Mutating an antibody Fv against a DUF1858 domain-containing protein

The antibody covers a patch of helices and loops on a DUF1858 domain-containing protein from a Nitrospirota bacterium. A loop bearing cysteine, tyrosine, glycine and histidine runs through the patch, flanked by helical surfaces that offer both greasy and polar side chains.

Target sequence: MLKKMKKEDINPDTKISALLQEHPELMDFFLSLGLCGCEYGHDPSLGWPLWRAAKEKNLQVKELIEEIKKRLP

Starting antibody: VH: EVQLQQSGAEIVRSGASVKLSCAASGFPVRGAYIHWVKQRPEQGLEWIGWISSLLGQSAYAPKFQGKATMTADTSSNTAYLQLSRLTSEDTAVYFCNGVEYDEDDTQSDYWGQGTTLTVSS VL: DVLMTQTPLSLPVSLGDQASISCRSSQSLAGSKYGLPLEWYLQKPGQSPKLLIYKISERHSGVPDRFSGSGSGTDFTLKISRVEAEDLGVYYCFQVAHFPLTFGGGTKLEIK

Backbone model:
Amino acid sequence: MLKKMKKEDINPDTKISALLQEHPELMDFFLSLGLCGCEYGHDPSLGWPLWRAAKEKNLQVKELIEEIKKRLP
Amino acid sequence: EVQLQQSGAEIVRSGASVKLSCAASGFPVRGAYIHWVKQRPEQGLEWIGWISSLLGQSAYAPKFQGKATMTADTSSNTAYLQLSRLTSEDTAVYFCNGVEYDEDDTQSDYWGQGTTLTVSS
Amino acid sequence: DVLMTQTPLSLPVSLGDQASISCRSSQSLAGSKYGLPLEWYLQKPGQSPKLLIYKISERHSGVPDRFSGSGSGTDFTLKISRVEAEDLGVYYCFQVAHFPLTFGGGTKLEIK
């Protein structure tokens, strides 16, 4: 059984898939950003670290991490 | 070593249901998109749909909506395809296909060996 | 649904020949999210399909460099520069730009 990722462990190199494994409640947030490609089952963004997700969506990774943390207990 | 091991051949009566399995080893099923593909005898490949247990989502080609139900069990690392109200048109080989991506968008591609389904009248 | 039309349906060759397989889509695949619109698969007799090319032109791991993919829009090509016996089988293109995902009808590469 994998240990739960803590809020403070989230950093720019954290993968979206690792976040969703530990925090499935974040799924709607990533979908709202156009990530995780649910339409096709062929979306490489699950393998992306947060810095790449931020870059692709014209966001600052610091701001993206702040939004993620807001959605976690 | 990465492997997708599918369940054995099935002979099932028309009108019944069947559940086919696709057991993964060497990678977690929840980290992949699992696609299902149908191939009728001496015919081409037909995409059924995909499921991701990580995303809690699935999608079916319109032709298979209501016919196919995909599920996954992360504790047994196994994906399933259930086919209902079987007819002779469902006689085919069914493949599972696992797709993963790394951070450089490199695509991994894993295929099960296929399960032959024969629907008898 | 996007119709993927492959030509030829059957391609008899001698070993060492160059082979060229065409795939044409009924709709443009341009503008695909994340740039992954077209793949090529080989299915050898009695086997499952195997990925050869993804992202139109990227060879999958372990695929020899005699395989190359090209194209854009509606027209795509797979080329094999020197056919070997292990290359025989049925080739399928597969589009991932439009829902539902669709395969081409297949091209059988066989020894004449």

Antibody residues are marked heavy or light and numbered sequentially along each chain, while unmarked residues belong to the target. Each mutant is made from, and compared with, the best design so far, called the baseline. Every structure here, and every gain, loss or tie in binding, comes from computation and not from measurement.

1. As far as binding the target goes, heavy Leu54Thr is predicted to be neutral. In CDR-H2, the leucine rests against Ser17, Leu20, Gln21 and Leu46, a partly greasy surface that suits its hydrocarbon side chain. Threonine is shorter and more polar, but its position cannot be modelled reliably, so the tie goes unexplained. The baseline keeps leucine.

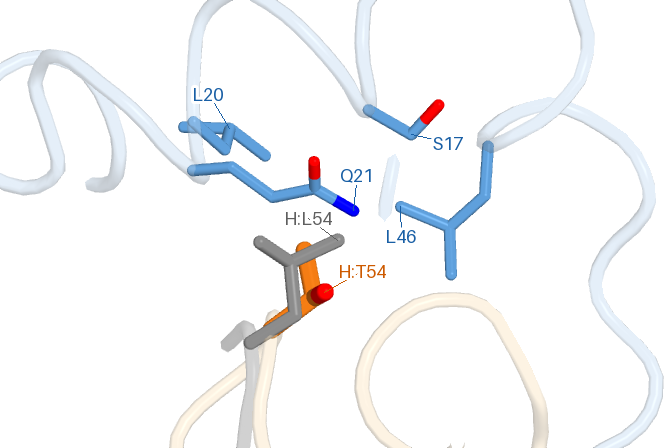
Heavy Leu54Thr with Ser17, Leu20, Gln21 and Leu46, showing the old side chain in gray, the new one in orange and target residues in blue. Throughout, dashed lines are the polar contacts of just the one model drawn; only those that persist from model to model count as bonds in the text.

2. The light Tyr34Leu variant is expected to leave the antibody just as able to bind the target. This CDR-L1 tyrosine lies against Asp43, Pro44 and Trp48. Leucine settles against Tyr40, His42 and Asp43 instead, and heavy Tyr33 picks up His42. One set of contacts seems to compensate for the other, and the tyrosine stays.

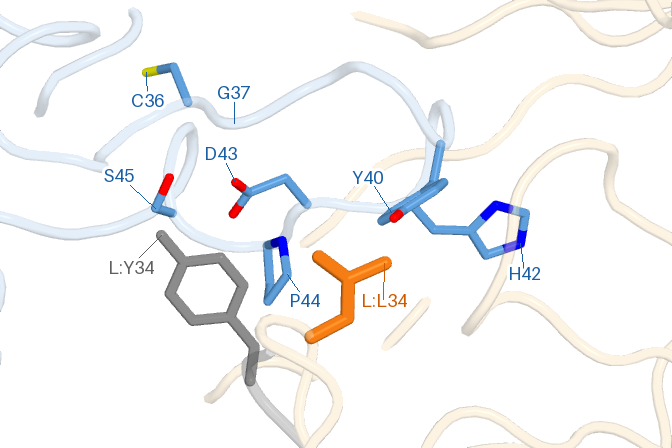
Light Tyr34Leu with nearby target residues, including Tyr40, His42, Asp43 and Pro44.

3. The computed verdict on heavy His35Ser/light Val96Ala is essentially unchanged binding. Heavy His35, in CDR-H1, touches Gly41 and hydrogen-bonds to its backbone, whereas serine makes no lasting contact. In CDR-L3, alanine still meets His42 as valine did. Elsewhere, heavy Tyr101 loses its bond to the His42 backbone and light Tyr34 leaves Pro44, but backbone bonds appear from heavy Glu103 to Gly47 and from light Tyr34 to Gly37. These shifts may cancel, and neither mutation is kept.

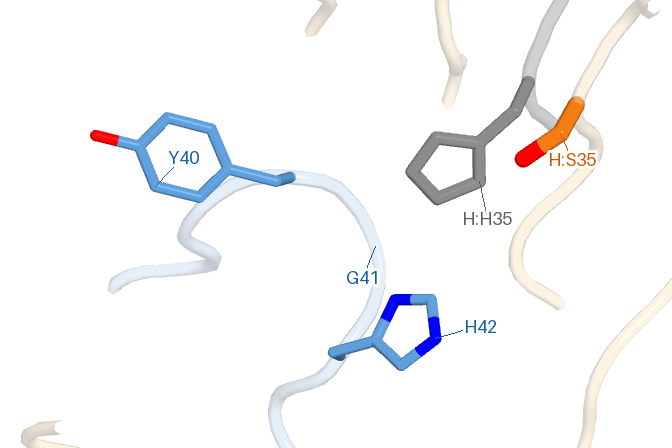
Heavy His35Ser with Tyr40, Gly41 and His42.

4. For binding to the target, heavy Gln57Arg is predicted to be beneficial. The CDR-H2 glutamine contacts Cys38, while arginine lies against the target's Leu31. Arginine carries its charge at the end of a long hydrocarbon stem, and that reach may be what helps, since no salt bridge appears. The mutation joins the baseline.

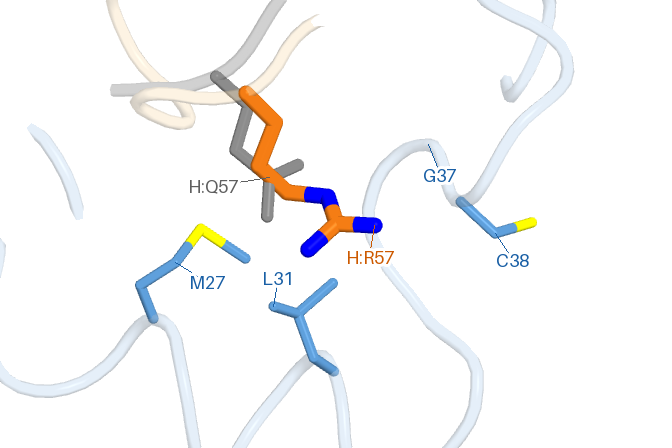
Heavy Gln57Arg with the target's Met27, Leu31, Gly37 and Cys38.

5. Heavy Arg30Ile is expected to leave the antibody better able to bind. In the current baseline, this CDR-H1 arginine only grazes Leu20 and Gln21, and isoleucine grazes just Gln21. Heavy Tyr101 also loses its hydrogen bond to the His42 backbone. The contacts do not account for the gain, though a compact, uncharged side chain may suit this uncharged spot. Isoleucine is carried forward.

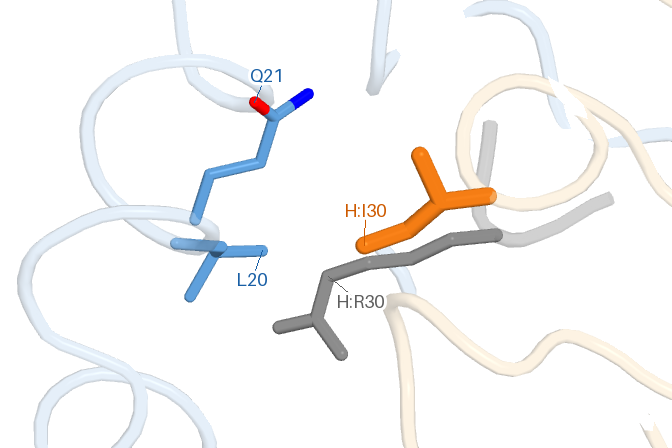
Heavy Arg30Ile with Leu20 and Gln21.

6. The prediction for heavy Gln107Met is unchanged binding. Glutamine in this CDR-H3 position only brushes His42, and methionine does the same. Exchanging a polar amide for a greasy thioether probably matters little when so little of either meets the target. Glutamine remains.

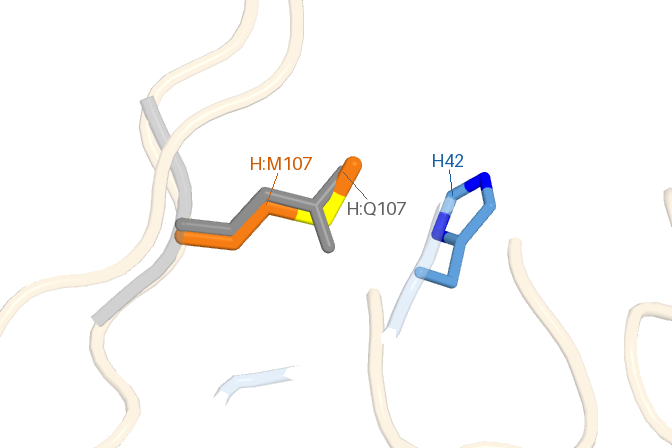
Heavy Gln107Met with His42.

7. Where binding is concerned, heavy Asp105Gln is modelled as detrimental. This CDR-H3 aspartate sits against Pro44, hydrogen-bonds to Trp48 and forms a salt bridge with Arg52. Glutamine touches Pro44 and Arg52 but makes neither polar interaction. The likely lesson is that a neutral amide cannot stand in for a carboxylate facing an arginine. The baseline retains aspartate.

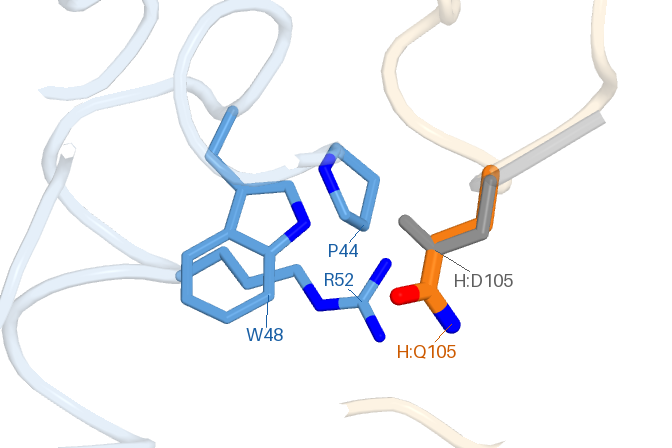
Heavy Asp105Gln with Pro44, Trp48 and Arg52.

8. The heavy Tyr33Ile/Asp102Pro variant is predicted to be far less able to bind the target. Heavy Tyr33, in CDR-H1, spreads across Cys38, Gly41, Asp43 and Leu46 and hydrogen-bonds to the Asp43 backbone. Heavy Asp102, in CDR-H3, merely skims Gly47. Neither replacement can be placed with confidence. Isoleucine lacks the ring and hydroxyl, and proline restricts the backbone, so either or both could be responsible. The pair is discarded.

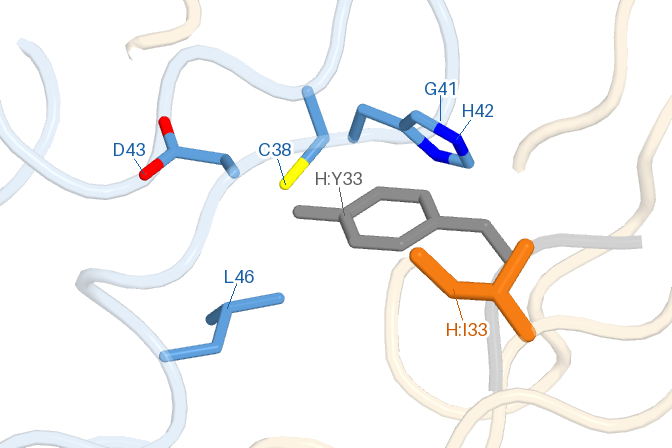
Heavy Tyr33Ile with Cys38, Gly41, His42, Asp43 and Leu46.

9. The computed verdict on heavy Asp105Ala is reduced binding. Alanine preserves the contact with Pro44 but gives up the Trp48 hydrogen bond and the Arg52 salt bridge. Heavy Tyr33 also loses its hold on Asp43. Glutamine and alanine differ in size and polarity yet both fall short, which points to the carboxylate they both lack. Aspartate stays.

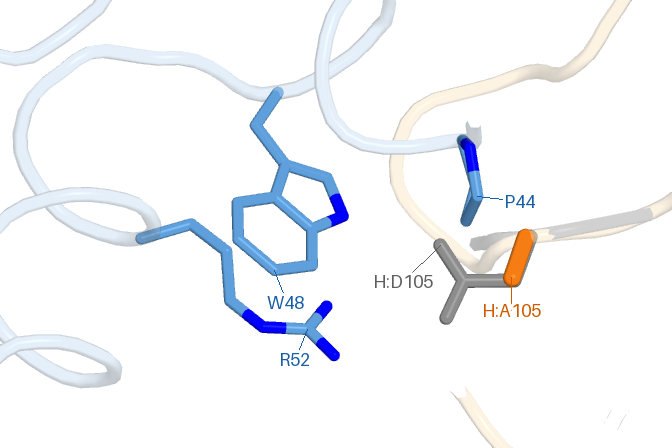
Heavy Asp105Ala with Pro44, Trp48 and Arg52.

10. In terms of predicted binding, heavy Tyr101Leu is detrimental. The CDR-H3 tyrosine covers His42, Asp43 and Pro44, whereas leucine misses Asp43. The light chain's contacts shift too: light Tyr34 trades Trp48 for Cys38 and Tyr40, light Leu36 leaves Pro44, and light Lys33 loses a salt bridge to Asp43. The broad ring may therefore support its neighbors as well as touch the target. Tyrosine is retained.

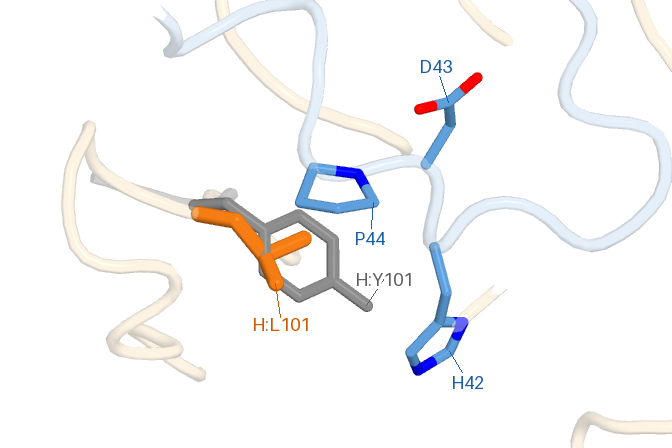
Heavy Tyr101Leu with His42, Asp43 and Pro44.

11. Heavy Val99Ile is expected to leave the antibody about as able to bind as before. Valine, near the base of CDR-H3, makes only glancing contact with His42, and isoleucine's extra carbon makes that contact firmer. A closer fit in a model does not always bring a predicted gain, and the baseline keeps valine.

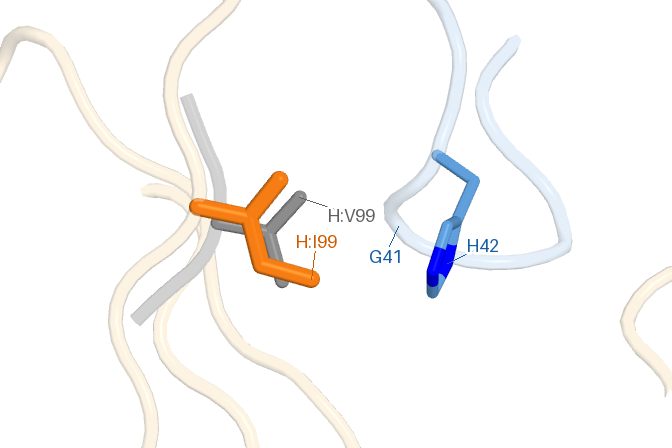
Heavy Val99Ile with Gly41 and His42.

12. The prediction for light Val96Ile is improved binding. Both side chains meet His42 from CDR-L3, and the larger one may fill the space beside the ring better, although alanine here brought no net loss when paired with heavy His35Ser. Light Tyr34 gains a hydrogen bond to Asp43, while light Lys33 loses its salt bridge to Asp43 and light Glu39 its hydrogen bond to His42. With so many shifts, the cause is uncertain. Isoleucine enters the baseline.

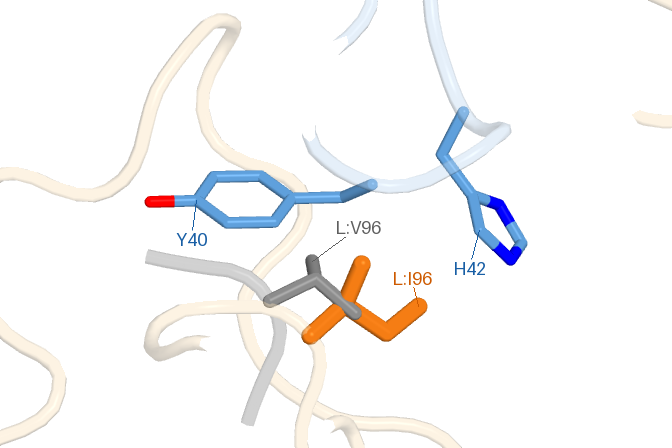
Light Val96Ile with Tyr40 and His42.

13. As far as binding goes, light Lys33Ser is computed to be beneficial. With its salt bridge already gone, this CDR-L1 lysine only brushes Gly37, and serine lightly touches Tyr40. Light Tyr34 gains a contact with Ser45, and heavy Tyr33 loses one with Cys38. Removing a long, flexible side chain with an unpaired charge may help the loop settle. Serine is carried forward.

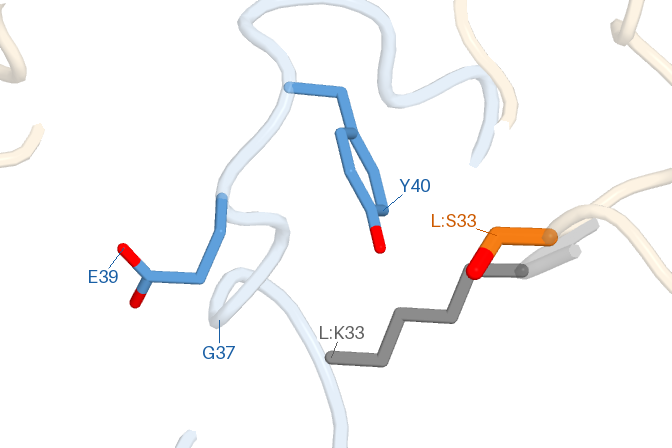
Light Lys33Ser with Gly37, Glu39 and Tyr40.

14. The heavy Arg57Gln variant, which restores the starting residue, is predicted to be much less able to bind. Arginine now skims Cys36, Gly37, Cys38 and Glu39, whereas glutamine grazes only Cys38, and light Leu36 loses Pro44. Such faint contacts hardly explain so large a drop, though a positive charge near Glu39 could contribute. Swaps in both directions favor arginine, which stays.

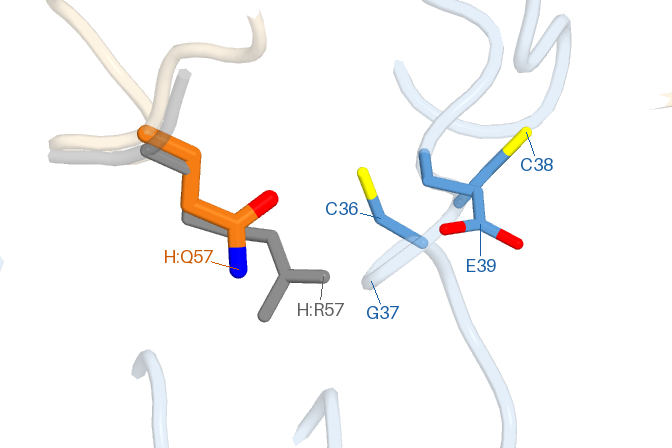
Heavy Arg57Gln with Cys36, Gly37, Cys38 and Glu39.

15. The modelled verdict on heavy Asp102Tyr is reduced binding. Aspartate sits at the fringe of Pro44 and Gly47, and tyrosine, for all its bulk, only grazes Gly47. The contacts say little about the loss. Aspartate may help shape CDR-H3, which would also fit the poor result of the pair containing proline here. The mutation is dropped.

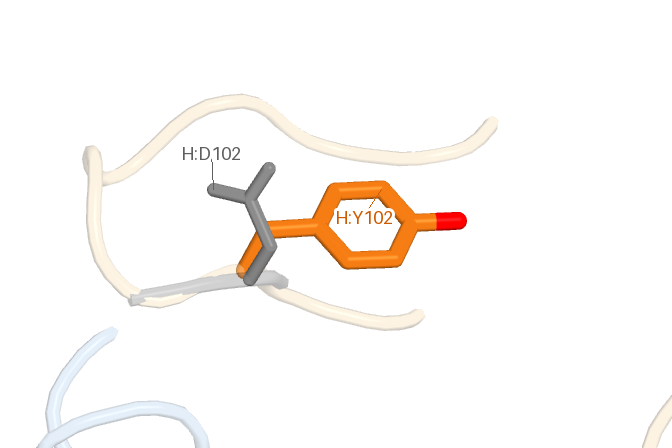
Heavy Asp102Tyr, with no target residue near enough to be drawn.

16. For binding to the target, heavy Trp50Asn is predicted to be strongly detrimental. The CDR-H2 tryptophan lies along Glu39, Tyr40 and Gly41 and hydrogen-bonds to the Glu39 backbone. Asparagine bonds to the backbones of both Glu39 and Tyr40 but loses the broad packing. Heavy Tyr33 regains its bond to the Asp43 backbone, heavy Leu55 reaches Cys36 and heavy Ala59 reaches Glu39, while light Tyr34 lets go of Asp43, Pro44 and Ser45. The new contacts apparently cannot replace a large, flat ring, and tryptophan remains.

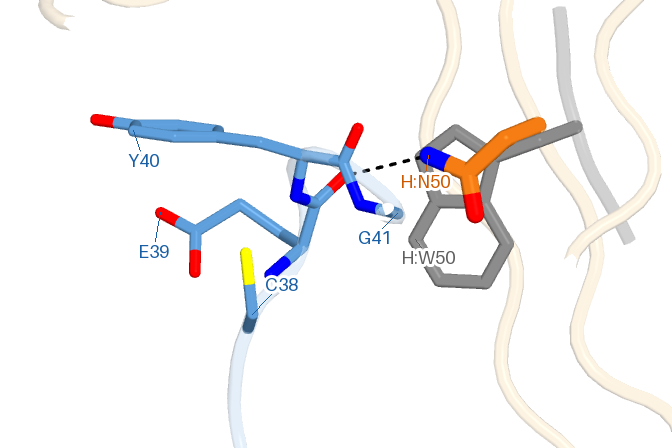
Heavy Trp50Asn with Cys38, Glu39, Tyr40 and Gly41.

17. The heavy Gly31Leu/light Ser33Tyr variant is expected to be better able to bind. In CDR-H1, glycine has no stable contact with the target, while leucine just reaches Ser17 and Gln21. In CDR-L1, tyrosine turns serine's faint touch on Tyr40 into solid contact, as suits neighboring aromatic rings. Both add surface against the target, but neither is tested alone, so the credit cannot be divided. Both join the baseline.

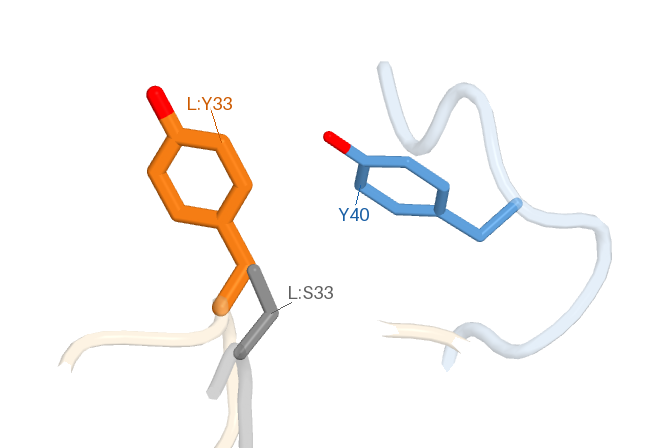
Light Ser33Tyr with Tyr40.

18. The computed verdict on heavy Pro28Glu is unchanged binding. Neither proline nor glutamate at this CDR-H1 position stays in contact with the target, which probably explains why the added charge and backbone freedom make little difference. Proline is kept.

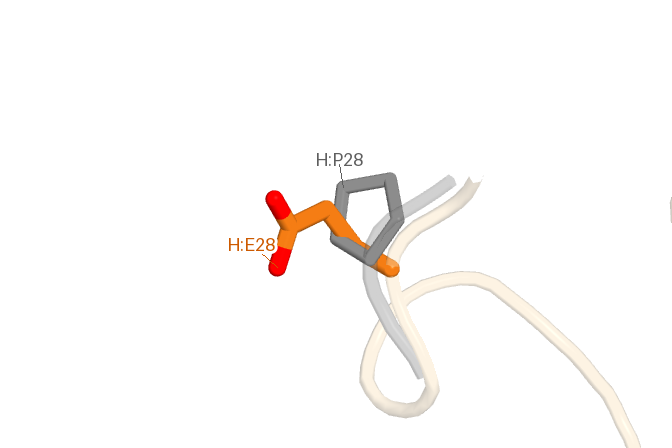
Heavy Pro28Glu, with no target residue within drawing range.

The best design overall is mutant 17, which differs from the start by heavy Arg30Ile/Gly31Leu/Gln57Arg and light Lys33Tyr/Val96Ile. It is predicted to bind far better than the starting antibody, and its interface is modelled with confidence.

Final antibody: VH: EVQLQQSGAEIVRSGASVKLSCAASGFPVILAYIHWVKQRPEQGLEWIGWISSLLGRSAYAPKFQGKATMTADTSSNTAYLQLSRLTSEDTAVYFCNGVEYDEDDTQSDYWGQGTTLTVSS VL: DVLMTQTPLSLPVSLGDQASISCRSSQSLAGSYYGLPLEWYLQKPGQSPKLLIYKISERHSGVPDRFSGSGSGTDFTLKISRVEAEDLGVYYCFQIAHFPLTFGGGTKLEIK

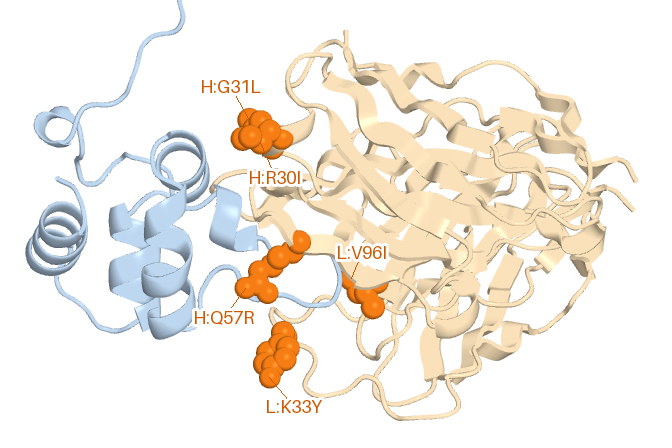
The whole final complex, with the target in pale blue, the antibody in pale orange and side chains that differ from the start as orange spheres.

The predictions favor a binder that lays aromatic rings along the target from Glu39 to Pro44: tryptophan at heavy 50, tyrosine at heavy 101 and probably tyrosine at heavy 33, whose replacement is tested only in a pair. They also favor aspartate at heavy 105 to engage Trp48 and Arg52, arginine at heavy 57 near the cysteine-bearing loop, and isoleucine at light 96 against His42.

At the edges, the models prefer uncharged residues in place of the starting heavy Arg30 and light Lys33. Isoleucine suits heavy 30 beside Gln21, and leucine at heavy 31 with tyrosine at light 33 is favored as a pair. Heavy Leu54 and Leu55 cover the greasy patch of Leu20, Met27 and Leu46, although threonine is tolerated at heavy 54. The substitutions tried at heavy 28, 99 and 107 and light 34 make little predicted difference.

What the predictions argue against is trading the central heavy-chain rings for smaller side chains, even ones that add hydrogen bonds, removing the charge at heavy 57 or 105, or putting a bulky tyrosine in place of heavy Asp102.